Student: How does the starting nanobody sit on its target, a DUF4375 domain-containing protein?

Target: MNEQSAIQFLSTVRKPLLTLHKAILDHERAGYEREFGPVTPAAFLQVLINGSGFRWLTPFSTIIANVDETLDAKDASPDDRIGAAEGVAALFSGEESAEFYERYQALLQASPEILHLHGTVVPLLNALKN

Starting nanobody: EVQLVESGGGLVQPGGSLRLSCAASGFSFAAYIDSWVRQAPGKGLEWVATILQILNLIDYVDSVKGRFTISRDNAKKSLYLQMNSLRAEDTAVYYCAKNPLGSSEPRYRGQGTLVTVSS

Predicted complex (target, then binder):
């Protein structure tokens, strides 16, 4: 993978990643409310900040942040950009976090919406491998 | 490198208003929880307000509810705190902070901007 391919990938994958991230959070909120009852928006925000049950999402949030930082940083090196692209691929392959991977695979089975959004990311990941 | 720069502090009389800004260089917003925290002279850090933009979730410490408003402008990569009906106890250095979702510690914190509420 060269720097030009990494830049094209990072620029193209940013929106699908954000959309997928939001869909996962919406799904998780609905699941939380089914188990523990309705929550106000403010209460759910505190659950997300303080709740250990959502720490499995940290690798995904961190990878999105790294994509944004690497694309926007004026001093990002070619290796920084390639590393960020590889980090996205590692997230979805299970190399970054086994817990994220297992929970994500369950979401693909449980949610047609998340499965559809995953399908917008897969071609981009496959193009990176070539 | 990501940097956070706060501005908009100053001296204001009780009942007055200020708008704090936090400009972020080198990133967009979607994956972070954005917060304002403050430190009064001789005191520890106090959480003030938090926004998670991707879900439009907002919360405030009780002492500022109805007086302070947190907001973001994605195009300007900026976080704001509108402070109305200021009181002497709001005197503090105000910091913006950014955490990835699920992290207990800020990944970034700015240098702060001083707000003094005094007659």
């Amino acid at each position: 993978m060269n720097e030009q391919s990494a830049i094209q990938f990072l620029s193209t994958v940013r929106k699908p990643l954000l959309t997928l991230h939001k869909a996962i959070l919406d799904h998780e909120r609905a699941g939380y409310e089914r188990e523990f009852g309705p929550v106000t928006p403010a209460a759910f925000l505190q659950v997300l900040i303080n709740g250990s049950g959502f720490r499995w999402l940290t690798p995904f949030s961190t990878i999105i942040a790294n994509v944004d930082e690497t694309l926007d940083a004026k001093d990002a090196s070619p290796d920084d950009r390639i590393g960020a692209a590889e980090g996205v691929a590692a997230l979805f392959s299970g190399e970054e976090s086994a817990e994220f991977y297992e929970r994500y695979q369950a979401l693909l089975q449980a949610s047609p919406e998340i499965l559809h959004l995953h399908g917008t990311v897969v071609p981009l990941l496959n193009a990176l491998k070539n | 490198e990501v940097q956070l720069v706060e501005s908009g502090g100053g001296l204001v009389q009780p009942g007055g208003s200020l708008r704090l800004s936090c400009a972020a260089s080198g990133f967009s917003f979607a994956a972070y929880i954005d917060s304002w925290v403050r430190q009064a002279p001789g005191k520890g850090l106090e959480w003030v307000a938090t926004i998670l933009q991707i879900l439009n979730l907002i919360d405030y410490v009780d002492s500022v509810k109805g007086r302070f408003t947190i907001s973001r402008d994605n195009a300007k990569k900026s976080l704001y705190l509108q402070m109305n009906s200021l009181r002497a106890e709001d005197t503090a250095v105000y910091y913006c902070a950014k955490n990835p979702l699920g992290s207990s510690e800020p990944r970034y914190r700015g240098q702060g901007t001083l707000v003094t509420v005094s007659s």

Tutor: It lies across a helical surface. With each chain numbered sequentially, CDR1 rests against target L18, S61, A65, D68 and E69. CDR2 covers a hydrophobic patch that includes target L25, F44, L45 and I49. In CDR3, L101 nestles among target leucines, while R107 and Y108 engage target E69. Framework K77 forms a salt bridge with target D72. All structures and binding outcomes here come from computation rather than experiment.

Student: The first step is N99R, in CDR3. Is that variant a stronger binder?

Tutor: Yes, it is predicted to be stronger. Asparagine makes no lasting contact, whereas the longer arginine lies against target I49 and hydrogen-bonds to its backbone. That reach probably explains the gain. N99R enters the working design, the best variant so far and the basis for each new mutation.

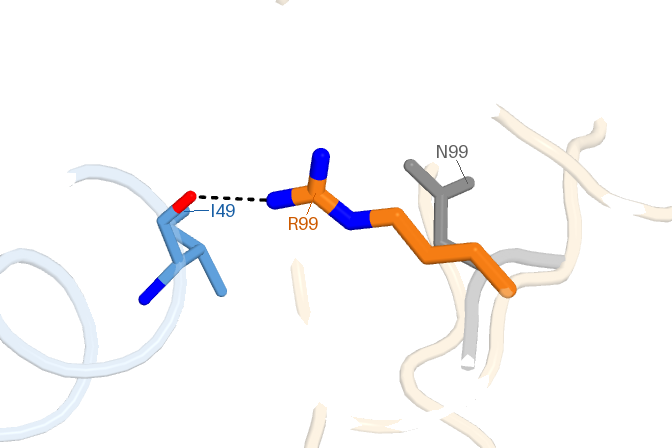
N99R beside target I49, with the old side chain gray, the new one orange and target residues blue. In every panel, a dashed line is a polar contact in that particular model; the text follows the consensus of the predictions, so the two can differ.

Student: Should I expect R99L, at the same position, to boost binding?

Tutor: No, expect a decline. Leucine's side chain cannot donate a hydrogen bond, and it also loses the packing against target I49. New backbone bonds nearby apparently fail to make up for the losses, so R99 stays.

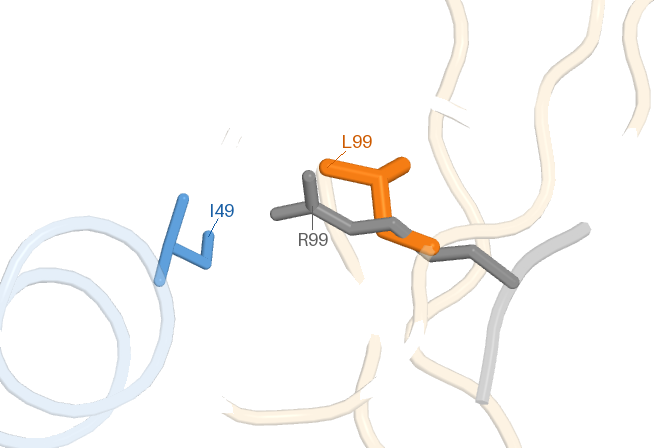
R99L beside target I49.

Student: Assume T50L is introduced in CDR2. Is binding predicted to drop?

Tutor: No, it's predicted to stay level. Threonine touches target L45 in the working design, and leucine touches target I49 instead. This looks like an even trade of hydrophobic contacts, and T50 is kept.

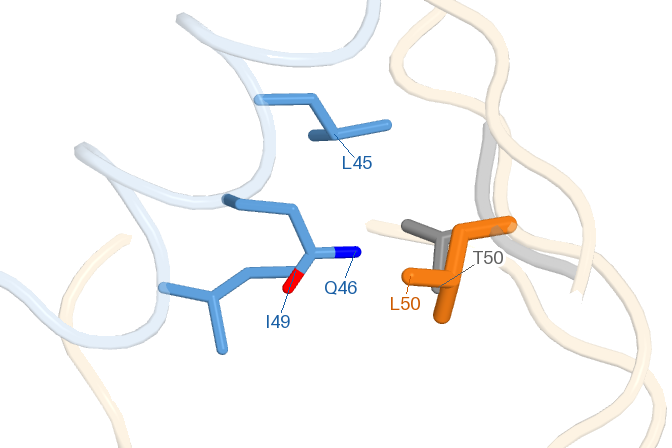
T50L with target L45, Q46 and I49.

Student: In what direction, if any, would D59N in CDR2 move binding?

Tutor: Downward, in the prediction. Both side chains rest on target A42, but asparagine loses the hydrogen bond to target Q46. The two are similar in size, so the charged carboxylate is probably the better acceptor for that glutamine. D59 remains.

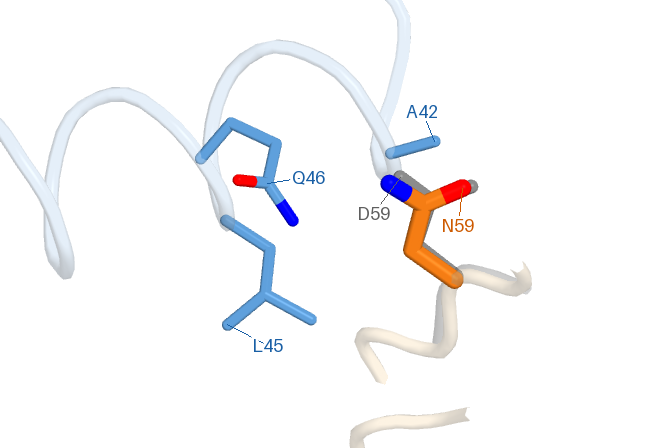
D59N with target A42, L45 and Q46.

Student: Back in CDR3, is the L101N variant a stronger binder?

Tutor: No, it's modelled as weaker. The backbone still bonds to target S61, but the side chain no longer lies against target L25 and L57. A polar amide seems a poor match for those leucines, and the working design keeps L101.

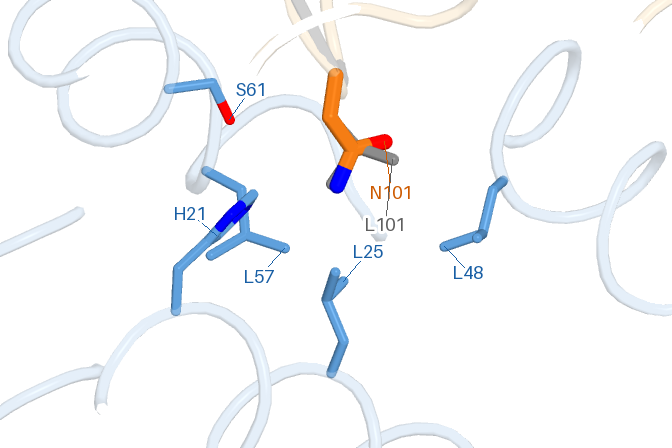
L101N with target H21, L25, L48, L57 and S61.

Student: Should I expect R99L and Y108R together, both in CDR3, to boost binding?

Tutor: No, a decline is expected. Position 99 again lets go of target I49. At 108, a salt bridge to target E69 replaces tyrosine's hydrogen bond and packing there. R99L is unfavorable alone, so Y108R evidently fails to rescue it, though its own effect is unclear. Neither is kept.

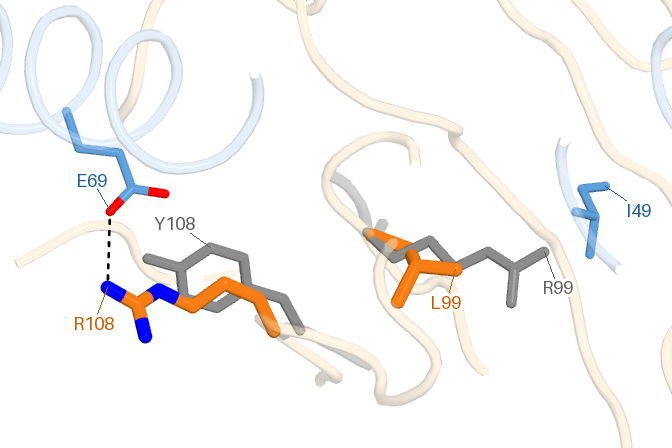
R99L and Y108R with target I49 and E69.

Student: Suppose CDR1 takes S28H. Is binding predicted to drop?

Tutor: No, it's predicted to hold steady. Serine only grazes target D68. Histidine leans on target R14 and hydrogen-bonds to it, while its backbone bonds to target D72. Binder L101 loses touch with target L57, which may offset those additions. S28 stays.

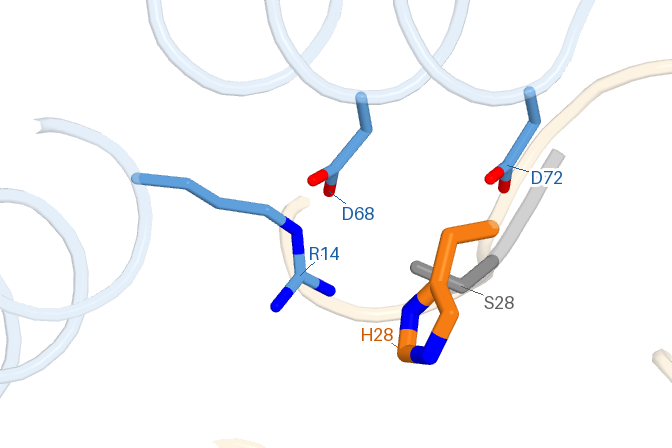
S28H with target R14, D68 and D72.

Student: Which way, if any, would G26K in CDR1 move binding?

Tutor: Neither way; computed binding stays put. Glycine brushes target D72, while lysine rests against target A73 without forming a salt bridge to the acidic residues nearby. That contact seems to add little, and G26 remains.

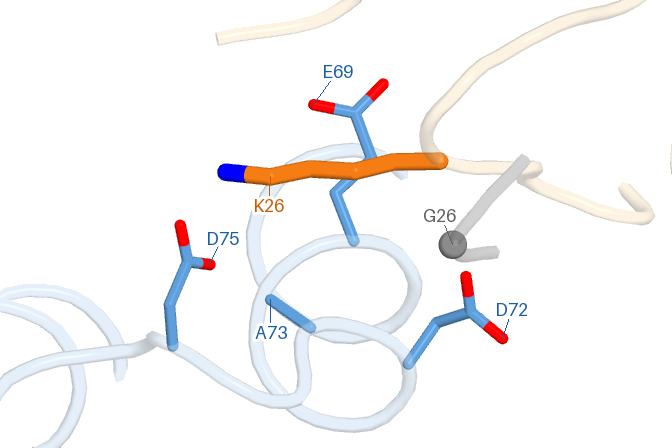
G26K with target E69, D72, A73 and D75.

Student: Is the Y32H variant, also in CDR1, a stronger binder?

Tutor: No, it's predicted to bind about as well. Tyrosine covers target A65 and hydrogen-bonds to target E69; the smaller histidine loses the bond and hardly reaches A65. Binder R107 now touches that alanine, perhaps compensating. The working design retains Y32.

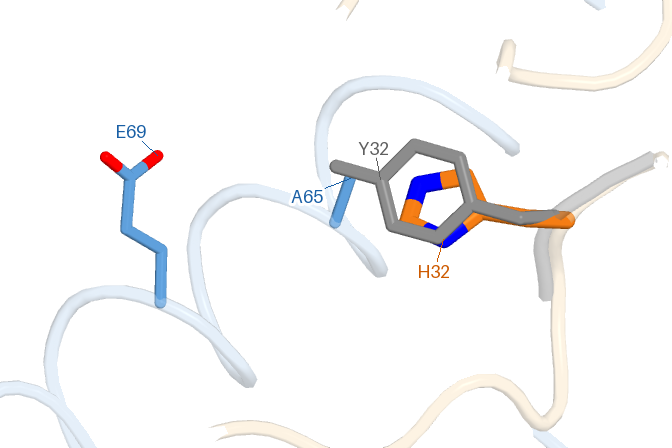
Y32H with target A65 and E69.

Student: Should I expect a boost from L101H with S104D in CDR3?

Tutor: No, expect binding to fall. Histidine keeps leucine's contacts with target L25, L57 and S61 and adds a hydrogen bond to target H21. Aspartate makes a salt bridge with target R55, which serine only skims. These contacts don't explain the decline. Burying a polar ring may be costly, but this step cannot separate the mutations, and both are dropped.

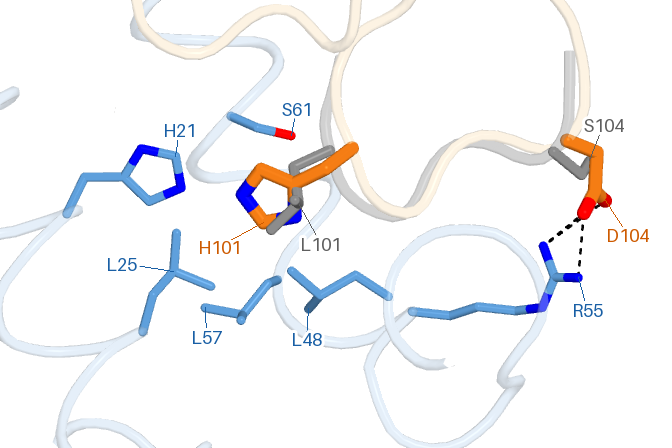
L101H and S104D with target H21, L25, L48, R55, L57 and S61.

Student: Assume A31F is introduced in CDR1. Is binding predicted to drop?

Tutor: Yes, it's predicted to drop. Alanine sits against target I64, and phenylalanine extends to target L18 and H21 as well. The ring may be too bulky for the space. Binder E1 also ends up near the like charge of target D75, another possible cost. A31 stays.

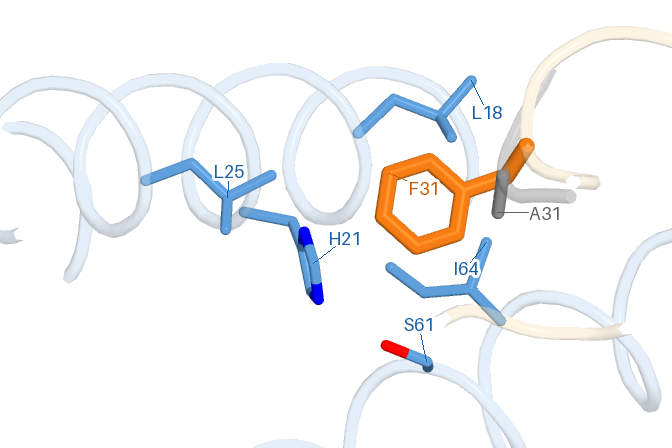
A31F with target L18, H21, L25, S61 and I64.

Student: In what direction, if any, would F29S in CDR1 move binding?

Tutor: Upward, by prediction. Phenylalanine has no stable contact with the target, whereas serine sits against target D68 and hydrogen-bonds to it. A small hydroxyl donor plausibly suits this acidic spot. Binder I54 also gains contact with target H21. F29S joins N99R in the working design.

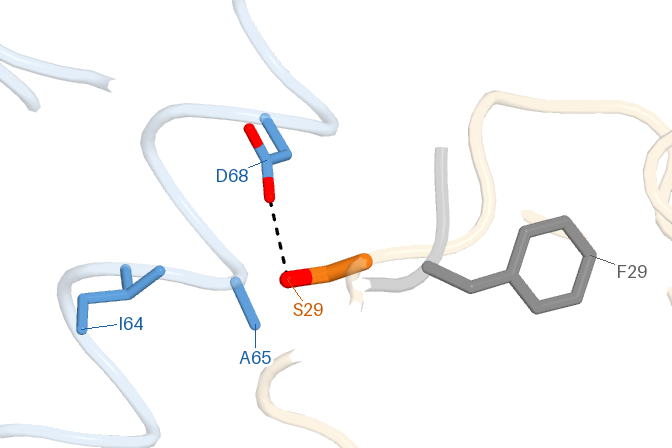
F29S with target I64, A65 and D68.

Student: Is the R107E variant, in CDR3, a stronger binder?

Tutor: No, it's computed to be weaker. Arginine hydrogen-bonds to target N66 and pairs with the charge of target E69. Glutamate does neither and is probably repelled by E69, against which binder Y108 also stops packing. R107 is retained.

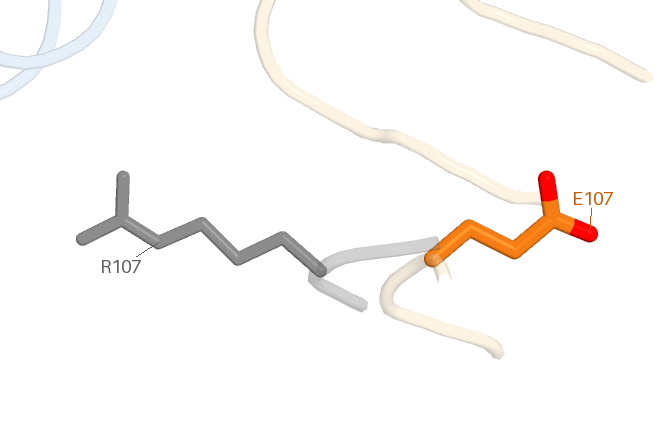
R107E, with the old binder laid onto the new pose and no target residue close enough to be drawn.

Student: Should I expect A31T in CDR1 to boost binding?

Tutor: Yes, a boost is predicted. Threonine keeps alanine's contact with target I64, adds target H21 and S61, and hydrogen-bonds to the S61 backbone. Set beside A31F, this suggests room for a modest side chain but not a large ring. A31T is carried forward.

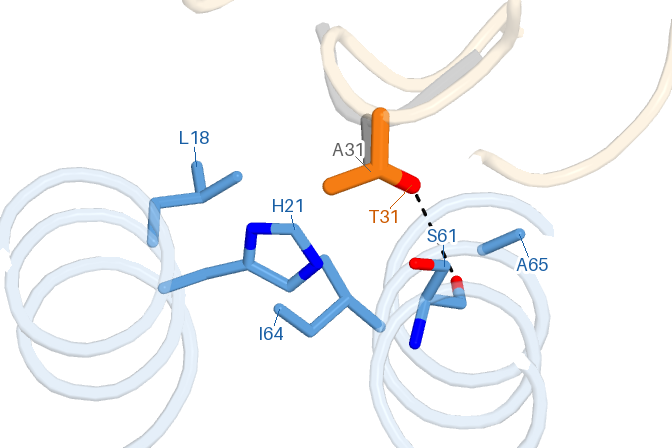
A31T with target L18, H21, S61, I64 and A65.

Student: Suppose CDR3 takes L101R. Is binding predicted to drop?

Tutor: Yes, it's predicted to drop sharply. Leucine lies against target H21, L25 and L57. With arginine, the complex has no reliable modelled arrangement, so its contacts can't be described. A long, charged side chain presumably cannot settle into this largely hydrophobic site. L101 stays.

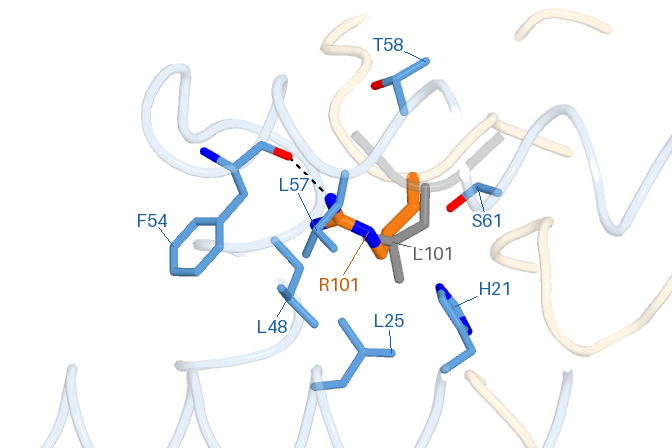
L101R with target H21, L25, L48, F54, L57, T58 and S61.

Student: Which way, if any, would L55D in CDR2 move binding?

Tutor: Steeply downward, in the prediction. Leucine rests on target L25 and F44. Aspartate still touches L25 and gains a salt bridge to target K22, but it loses F44 and sits near the negative charge of target D26. Binder R99 also loses its bond to target I49. Repulsion and lost contacts probably outweigh the salt bridge, and L55 remains.

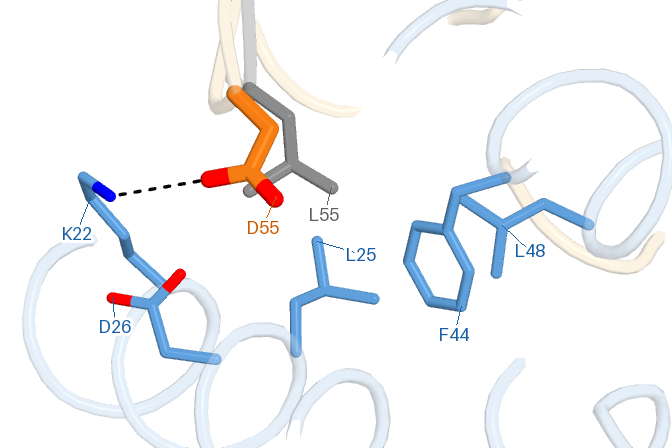
L55D with target K22, L25, D26, F44 and L48.

Student: Is the variant with I33L in CDR1 and P100I in CDR3 a stronger binder?

Tutor: Yes, it's modelled as stronger. I33 has no persistent contact in the working design, while leucine reaches target I49. Isoleucine at 100 lies against target S61 and T62, as proline does. Binder T31 loses its hold on S61. Better hydrophobic fit or a less constrained loop could explain the gain, but neither mutation can be credited alone. Both are kept.

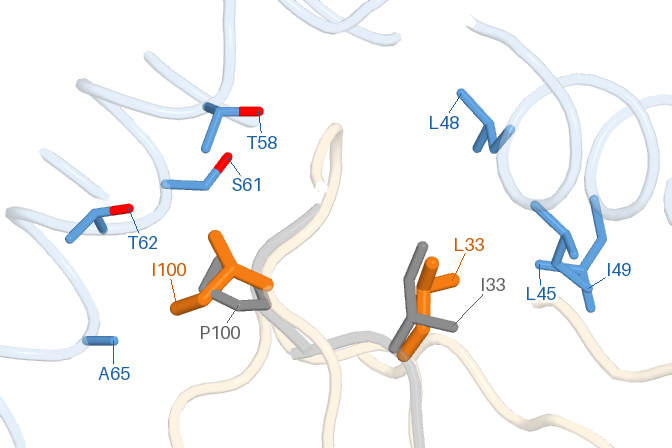
I33L and P100I with target L45, L48, I49, T58, S61, T62 and A65.

Student: Which variant ranks highest overall?

Tutor: The one carrying F29S, A31T, I33L, N99R and P100I. It is predicted to bind far better than the start, and its interface is modelled with confidence.

Final nanobody: EVQLVESGGGLVQPGGSLRLSCAASGFSSATYLDSWVRQAPGKGLEWVATILQILNLIDYVDSVKGRFTISRDNAKKSLYLQMNSLRAEDTAVYYCAKRILGSSEPRYRGQGTLVTVSS

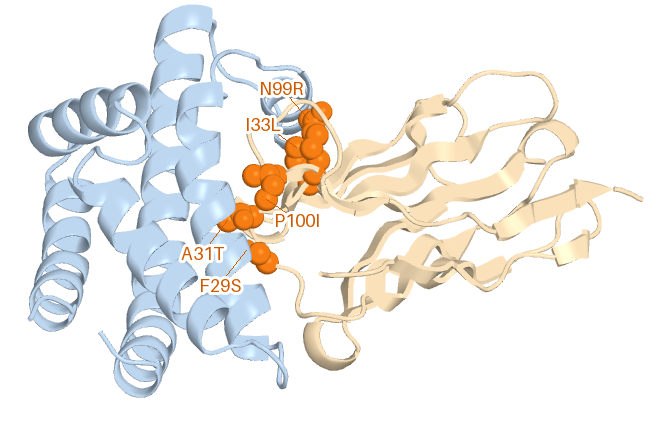
The whole final complex, with the target pale blue, the binder pale orange and side chains that differ from the start as orange spheres.

Student: So what does this target want from a binder?

Tutor: The predictions favor hydrophobic side chains around target L25, particularly leucines at binder 55 and 101. Around that patch they favor well-placed polar partners: binder R99 reaching the backbone of target I49, D59 bonding to target Q46, S29 meeting target D68, and R107 pairing with target E69. Binder 31 does best with a compact threonine, and L33 with I100 is favored as a pair. The mutations tried at binder 26, 28, 32 and 50 make little difference.

The predictions argue against polar or charged replacements at 101, aspartate at 55, a bulky ring at 31, shorter side chains at 99, and neutralizing 59 or reversing the charge at 107. An added hydrogen bond or salt bridge is no guarantee of better predicted binding, especially when it costs a leucine facing the target's hydrophobic patch.